A cysteine marks the site on this target, a c-type cytochrome from Aestuariicella hydrocarbonica, and it belongs to a Cys-X-X-Cys-His motif of the kind that attaches heme in this family.

Target sequence: MWISVLFTVAAVVSHAGEPSAAAVVFQSQCSSCHGADARGAEIGPSLAGQQADYLSRQLQHFQSGLRGRDPRDAQGAMMAATAQSVVASLSDAQLQALMAYLSELSPSSSAVATDGDLRRGANYYNASCGGCHGAQAQGNPLMHAPRLAGLSGAYLQRQFQHFAQGVRGTHKEDRLGRQMKMMATSLPDAKTLADVIAFITAQP

Starting minibinder: SREEDFRENLEIGSKNVKKFIEFMGEDYEKNLRIADEIERLLRERDVEELKKILKFLKSKKDPPEVLMKNFLEAQLKYLE

Backbone model:
């Protein structure tokens, strides 16, 4: 005669120290590309401390095809596919909570780009970028201009070039992107862009 | 040098402010006149008149006026 011994493992659920529901969503759906702390990785940029409205708008643009559909934007295409999955799996309230969670994280610092002239970069940044993005590249919600400090030099260069080339910021419904595309022609050459990026990446 | 930085920022920044004003389109003639006045007063280093313009701009919320305010604030640091 058989006797089945059932091992019941009582799960001790501790509510003390549990991550928020938004943190759990981030870890499960975002962290593999954006890093466990949302401070960026090779594939995905830093999201920590970014404006919630900017994050929501970009997720929506990726999901709807306003961003990430140009074949010259391979990383954007990956994020567009992810955005469709994330939007399909989360309620509006969960998405809002996710964006608020990310916006409340401490901003990252990036590795200082070593191929730029910081003094020249600061000068061109102040003349071309700082009026909208803030003197320390911290962003300006009043201008709807995102934080740039904490983004990698490679991501900054790629996004600036995408705006300048019309890979990003061309859609009729993306007025803020069209503003940035127009401003992407304000730097005279690649050396000046490198110097500006060195300045941005030196910001806390 | 600080003097070279001021002159470069003035030249480049004034062009960028005007380019943005033209892109936005609304009230662009009024805003261009304000931007031209700021540029002229910066070249003359007329800090008292520049501060009056800054006071006028500080309550404004439209993007061209906010950009002009932020540009003027940044340039006034060179005139210290």

That cysteine is the target's Cys132, and the surrounding surface mixes glycines, methionines and polar side chains. The 80-residue binder faces it with helices 1 and 4. Below, residues numbered up to 80 are the binder's, and those above 100 are the target's. Each round alters the parent, the best design so far. Nothing here is measured: structures and outcomes alike are computed predictions.

## Round 1

What follows from alanine in place of Asp5, in helix 1?

Result: Predicted binding is weaker. Asp5 forms a salt bridge with Arg119 and rests against Asn123, whereas the variant cannot be placed reliably. The lost charge pairing is a likely cause.

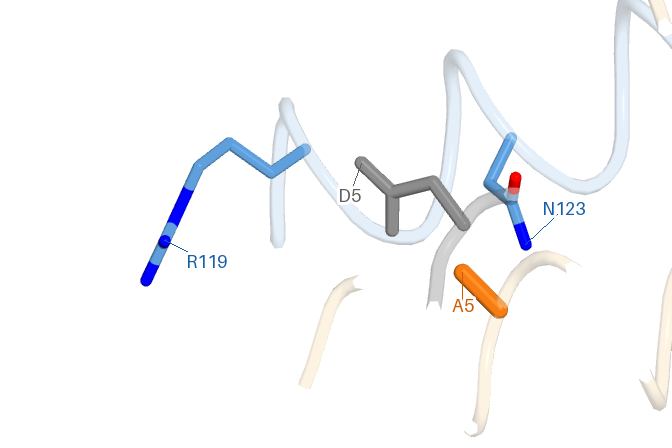
Alanine (orange) in place of Asp5 (gray), with target residues Arg119 and Asn123 in blue. Only one of the repeated predictions is pictured each time, with dashes for its possible hydrogen bonds; the discussion ignores those that don't recur across predictions.

## Round 2

How does phenylalanine fare in place of Pro63, in helix 4?

Result: It scores far below the parent. Proline lies against Met143, and with phenylalanine no dependable complex emerges. This spot may need a compact side chain.

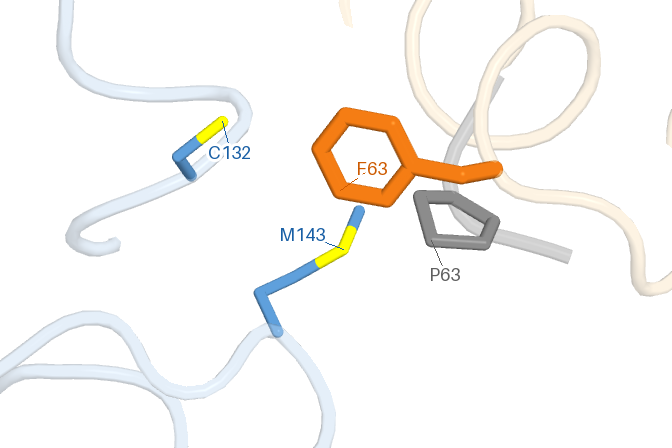
Phenylalanine in place of Pro63, with the target's Cys132 and Met143.

## Round 3

What about leucine in place of Asn16, isoleucine in place of Phe23 and lysine in place of Asn70?

Result: The set is computed to be strongly unfavorable. In the parent, Asn16 hydrogen-bonds to Ser128 and the Ala127 backbone, Phe23 covers Arg178, Gln179 and Met182, and Asn70 bonds to the Gly131 backbone. The variant's placement is uncertain, and no single change can be blamed.

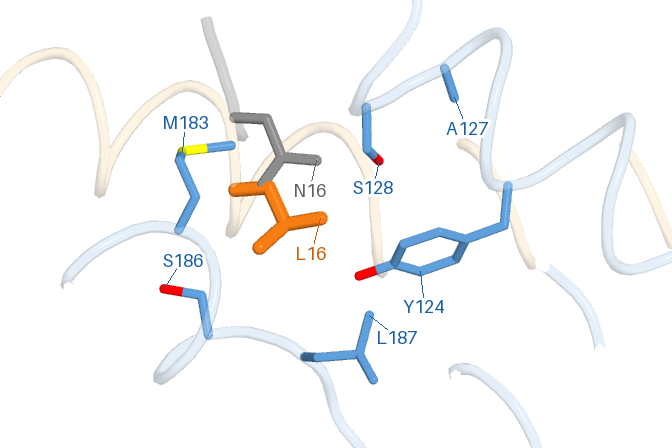
Leucine in place of Asn16, with target residues including Ala127, Ser128 and Met183.

## Round 4

What comes of lysine in place of Ile12, phenylalanine in place of Gly13 and tyrosine in place of Pro63?

Result: Predicted binding is much weaker. Ile12 sits against Tyr124 and Ala127, Gly13 grazes Ala127, and Pro63 meets Met143, but the variant finds no convincing arrangement. Buried charge or added bulk could be responsible.

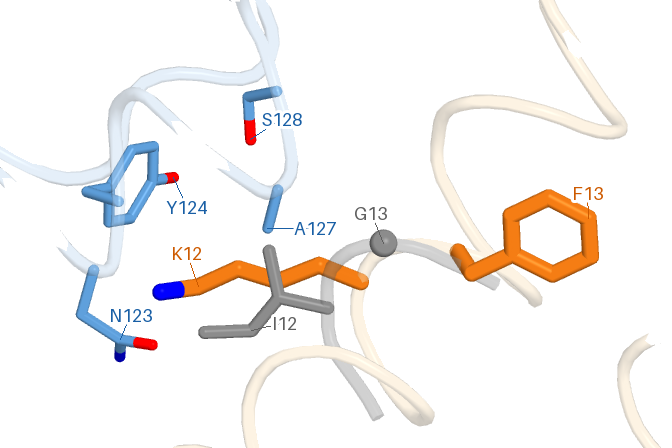
Lysine in place of Ile12 and phenylalanine in place of Gly13, with the target's Asn123, Tyr124, Ala127 and Ser128.

## Round 5

What does glutamine do in place of Ser1, in the opening loop?

Result: It scores about level with the parent, which is retained. Serine only brushes Arg119, while glutamine leans on it and bonds to it through its own backbone. Contacts at a flexible chain end may count for little.

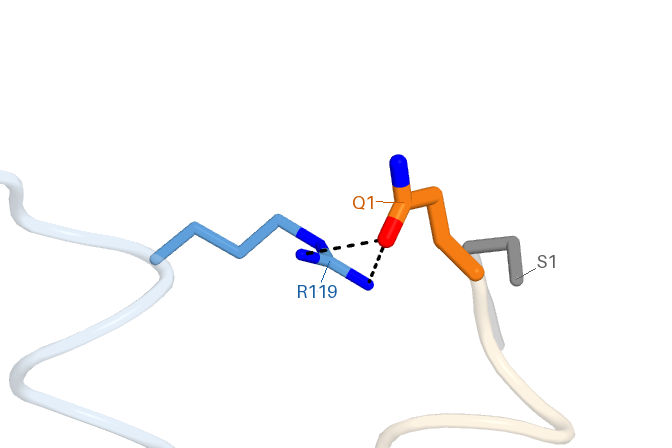
Glutamine in place of Ser1, with the target's Arg119.

## Round 6

How does methionine fare in place of Phe23, in helix 1?

Result: The design is predicted to bind far worse. The ring spans Arg178, Gln179 and Met182, and without it the binder's position is unresolved. Methionine is also hydrophobic, so the ring's broad, rigid shape probably matters.

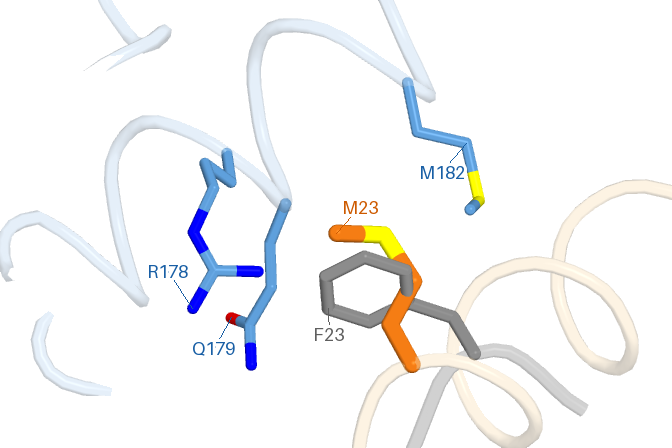
Methionine in place of Phe23, with the target's Arg178, Gln179 and Met182.

## Round 7

What follows from leucine in place of Asn70, in helix 4?

Result: It scores far below the parent. Asparagine touches Gly131 and bonds to its backbone, while leucine yields no trustworthy complex. The exposed backbone of a glycine may suit a small polar neighbor better than a branched hydrocarbon.

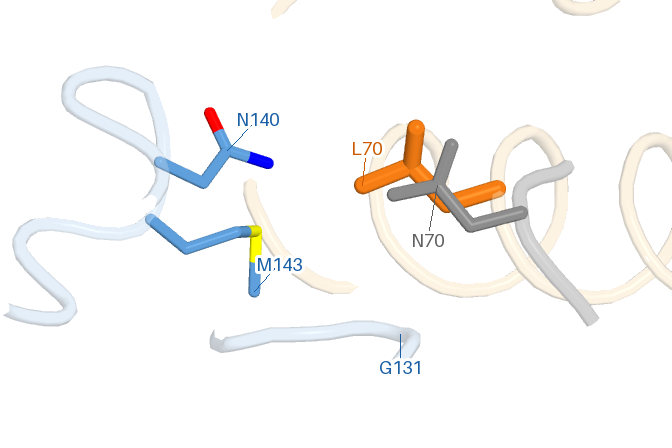
Leucine in place of Asn70, with the target's Gly131, Asn140 and Met143.

## Round 8

What about asparagine in place of Glu8, in helix 1?

Result: Predicted binding is stronger, and this becomes the parent. Both side chains hydrogen-bond to Asn123, so the contacts do not explain the gain. A shorter, neutral amide may make that bond at less cost.

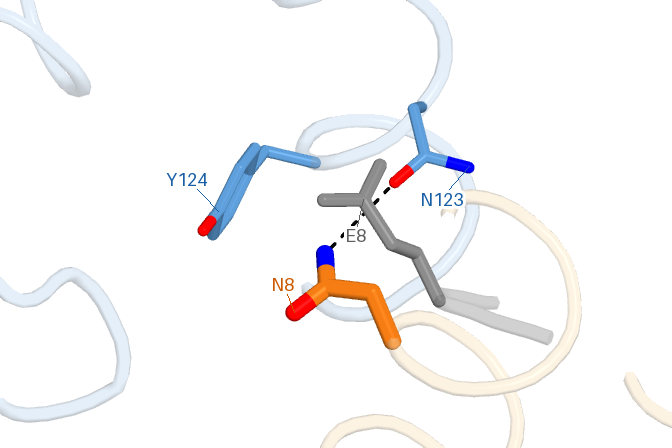
Asparagine in place of Glu8, with the target's Asn123 and Tyr124.

## Round 9

What does isoleucine do in place of Phe20, in helix 1?

Result: The change is computed to be unfavorable and is dropped. Phenylalanine reaches Met143 and Gln179, whereas isoleucine meets Met183. Farther along the helix, Asn8 loses its bond to Asn123 and Asn9 its bond to the Ala127 backbone, suggesting that the helix shifts.

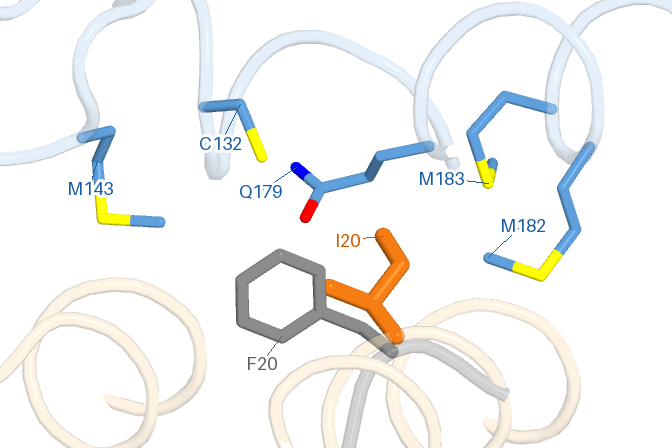
Isoleucine in place of Phe20, with target residues including Met143, Gln179 and Met183.

## Round 10

How does phenylalanine fare in place of Asn16, midway along helix 1?

Result: It scores below the parent. The ring contacts Ser128, Met183 and Ser186 but cannot make asparagine's hydrogen bonds to Ser128 and the Ala127 backbone. Asp5, Asn8 and Asn9 also lose bonds, and a new one from Lys19 to Ser186 apparently does not compensate.

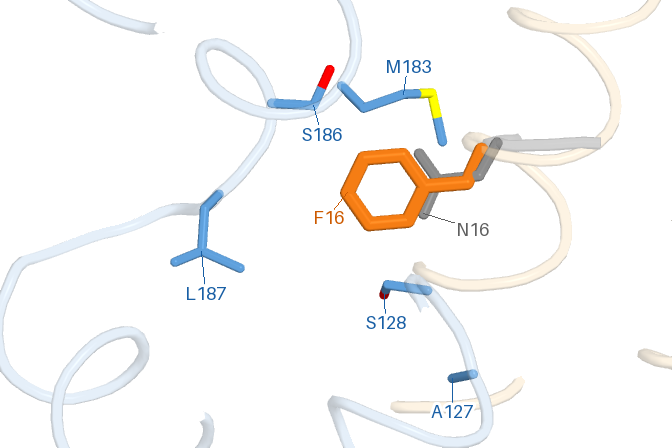
Phenylalanine in place of Asn16, with target residues including Ser128, Met183 and Ser186.

## Round 11

What comes of leucine in place of Lys19, in helix 1?

Result: Predicted binding is much weaker. Lysine lies along Met182 and hydrogen-bonds to its backbone and to Thr185, while the leucine variant has no clear docking position. A long chain with a polar tip seems to suit this patch.

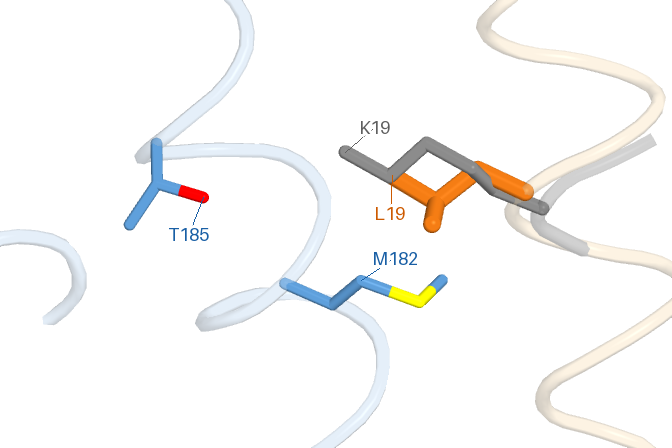
Leucine in place of Lys19, with the target's Met182 and Thr185.

## Round 12

What follows from serine in place of Asn9, in helix 1?

Result: The design is predicted to bind better, and serine is carried forward. Asparagine hydrogen-bonds to Asn123 and Ala127, which serine hardly reaches. Lost bonds do not explain a gain, though a smaller residue might let the helix settle more comfortably.

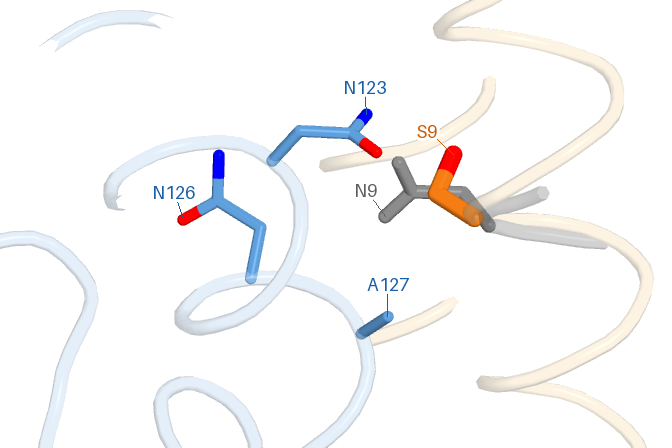
Serine in place of Asn9, with the target's Asn123, Asn126 and Ala127.

## Round 13

What about arginine in place of Met24, late in helix 1?

Result: It scores above the parent and is kept. Met24 bonds through its backbone to Arg175, whereas arginine bonds to Gln179. Its long, hydrogen-donating side chain plausibly suits that amide.

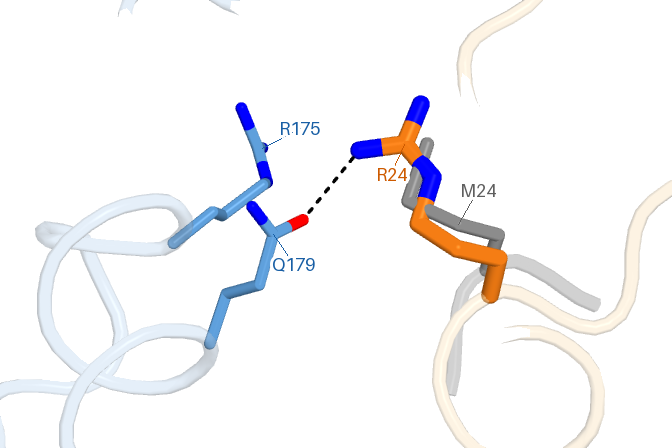
Arginine in place of Met24, with the target's Arg175 and Gln179.

## Round 14

What does alanine do in place of Gly13, in helix 1?

Result: The change is computed to be strongly unfavorable. Glycine scarcely meets Ala127, but alanine presses on it. Asp5 loses its salt bridge to Arg119, Asn8 loses its bond to Asn123, and Arg2 approaches the like-charged Arg119. One added methyl group appears to push the helix out of position.

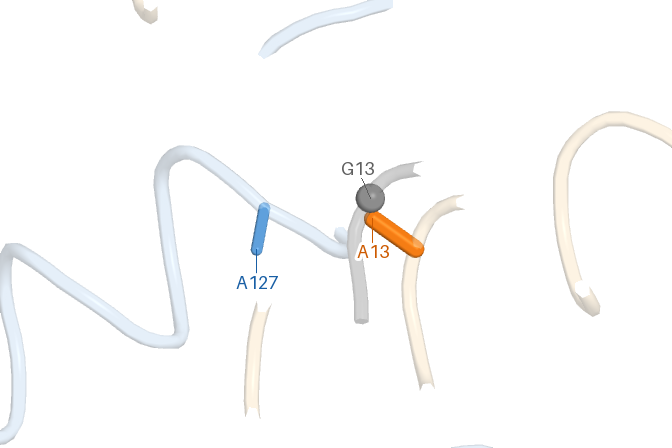
Alanine in place of Gly13, with the target's Ala127.

## Round 15

What comes of aspartate in place of Asn8, histidine in place of Ser9 and tryptophan in place of Asn70?

Result: The design is predicted to bind far worse. Aspartate gives up the Asn123 bond and the Tyr124 contact. Histidine bonds to the backbones of Asn126 and Ala127, and tryptophan spreads over Gly130, Gly131 and Ala135 without asparagine's backbone bond. Asp5 and Tyr78 also lose bonds to Asn123. Disruption around Asn123 may contribute, but the three changes cannot be separated.

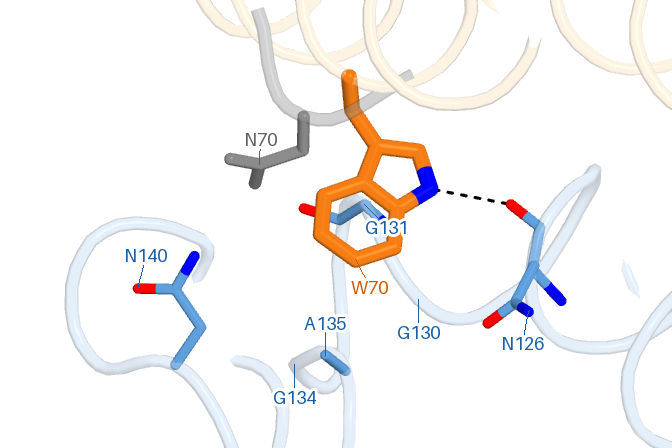
Tryptophan in place of Asn70, with target residues including Gly130, Gly131 and Ala135.

## Round 16

What about isoleucine in place of Phe20, serine in place of Asn70 and leucine in place of Ala74?

Result: Predicted binding is stronger, and all three are kept. Isoleucine again trades Met143 and Gln179 for Met183, and serine touches Gly131 without the backbone bond. In helix 4, leucine reaches Asn126, Gly130 and Ala135, where alanine has no consistent contact. Elsewhere, Glu26 pairs with Arg175, Val66 meets Leu142 and Leu67 meets Met143, while Lys19 releases Thr185. Isoleucine alone scores below an earlier parent, so context seems to matter, and no single change earns the credit.

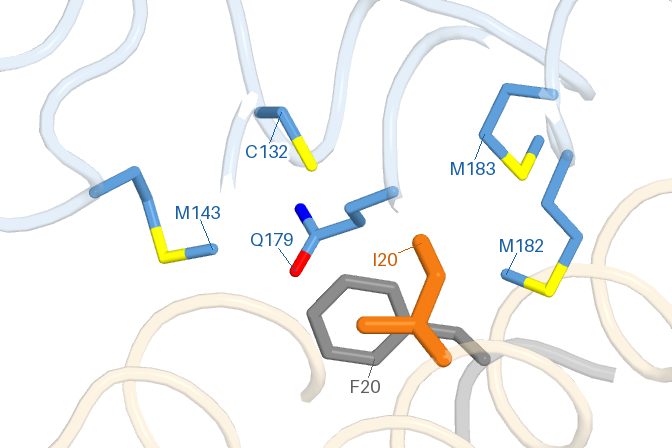
Isoleucine in place of Phe20, with the target's Cys132, Met143, Gln179, Met182 and Met183.

## Round 17

How does aspartate fare in place of Glu26, in the loop after helix 1?

Result: Predicted binding is about unchanged, and the parent stays. The shorter side chain loses the salt bridge to Arg175 and finds no lasting partner, suggesting that this pairing contributes little.

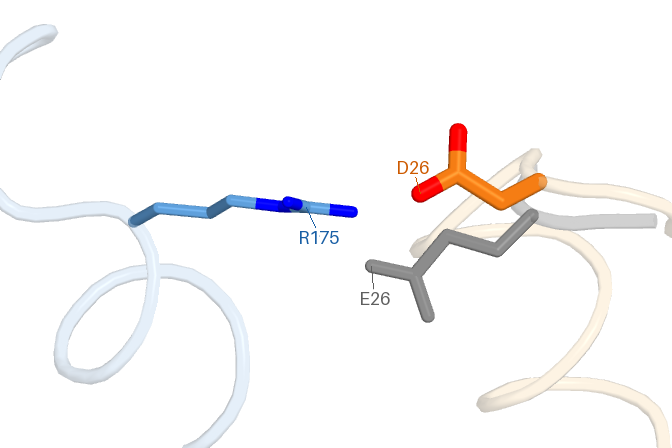
Aspartate in place of Glu26, with the target's Arg175.

## What the target wants

The best design comes from round 16 and scores far above the start, with a confidently predicted interface. Its new residues are Asn8, Ser9, Ile20, Arg24, Ser70 and Leu74.

Final sequence: SREEDFRNSLEIGSKNVKKIIEFRGEDYEKNLRIADEIERLLRERDVEELKKILKFLKSKKDPPEVLMKSFLELQLKYLE

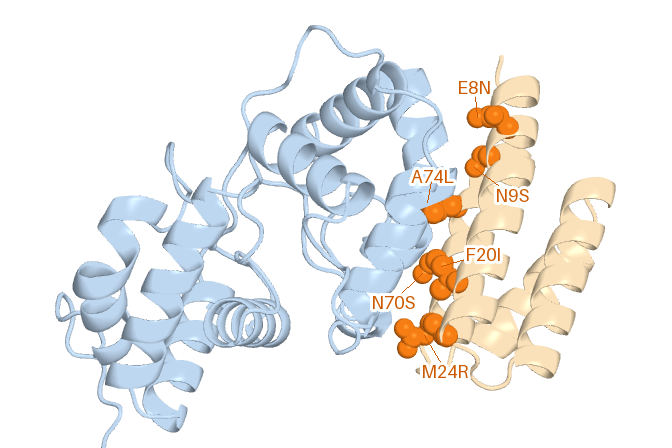
The final complex, with the target pale blue, the binder pale orange and side chains that differ from the start as orange spheres.

Early in helix 1, the predictions favor aspartate at 5 facing Arg119, asparagine at 8 facing Asn123, and asparagine at 16 facing Ala127 and Ser128. Beside Ala127 they favor small residues, serine at 9 and glycine at 13. Ile12 supplies hydrophobic contact there, although it is never changed alone. Farther on, they favor lysine at 19 and an aromatic ring at 23 against Met182, with arginine at 24 reaching Gln179.

On helix 4, the predictions favor proline at 63 against Met143 and a small polar residue at 70 over Gly131. Ile20, Ser70 and Leu74 are supported only as a set. The changes they disfavor are added bulk at 13 or 63, hydrophobic replacements at 16, 19 or 70, and removal of the charge at 5 or the ring at 23.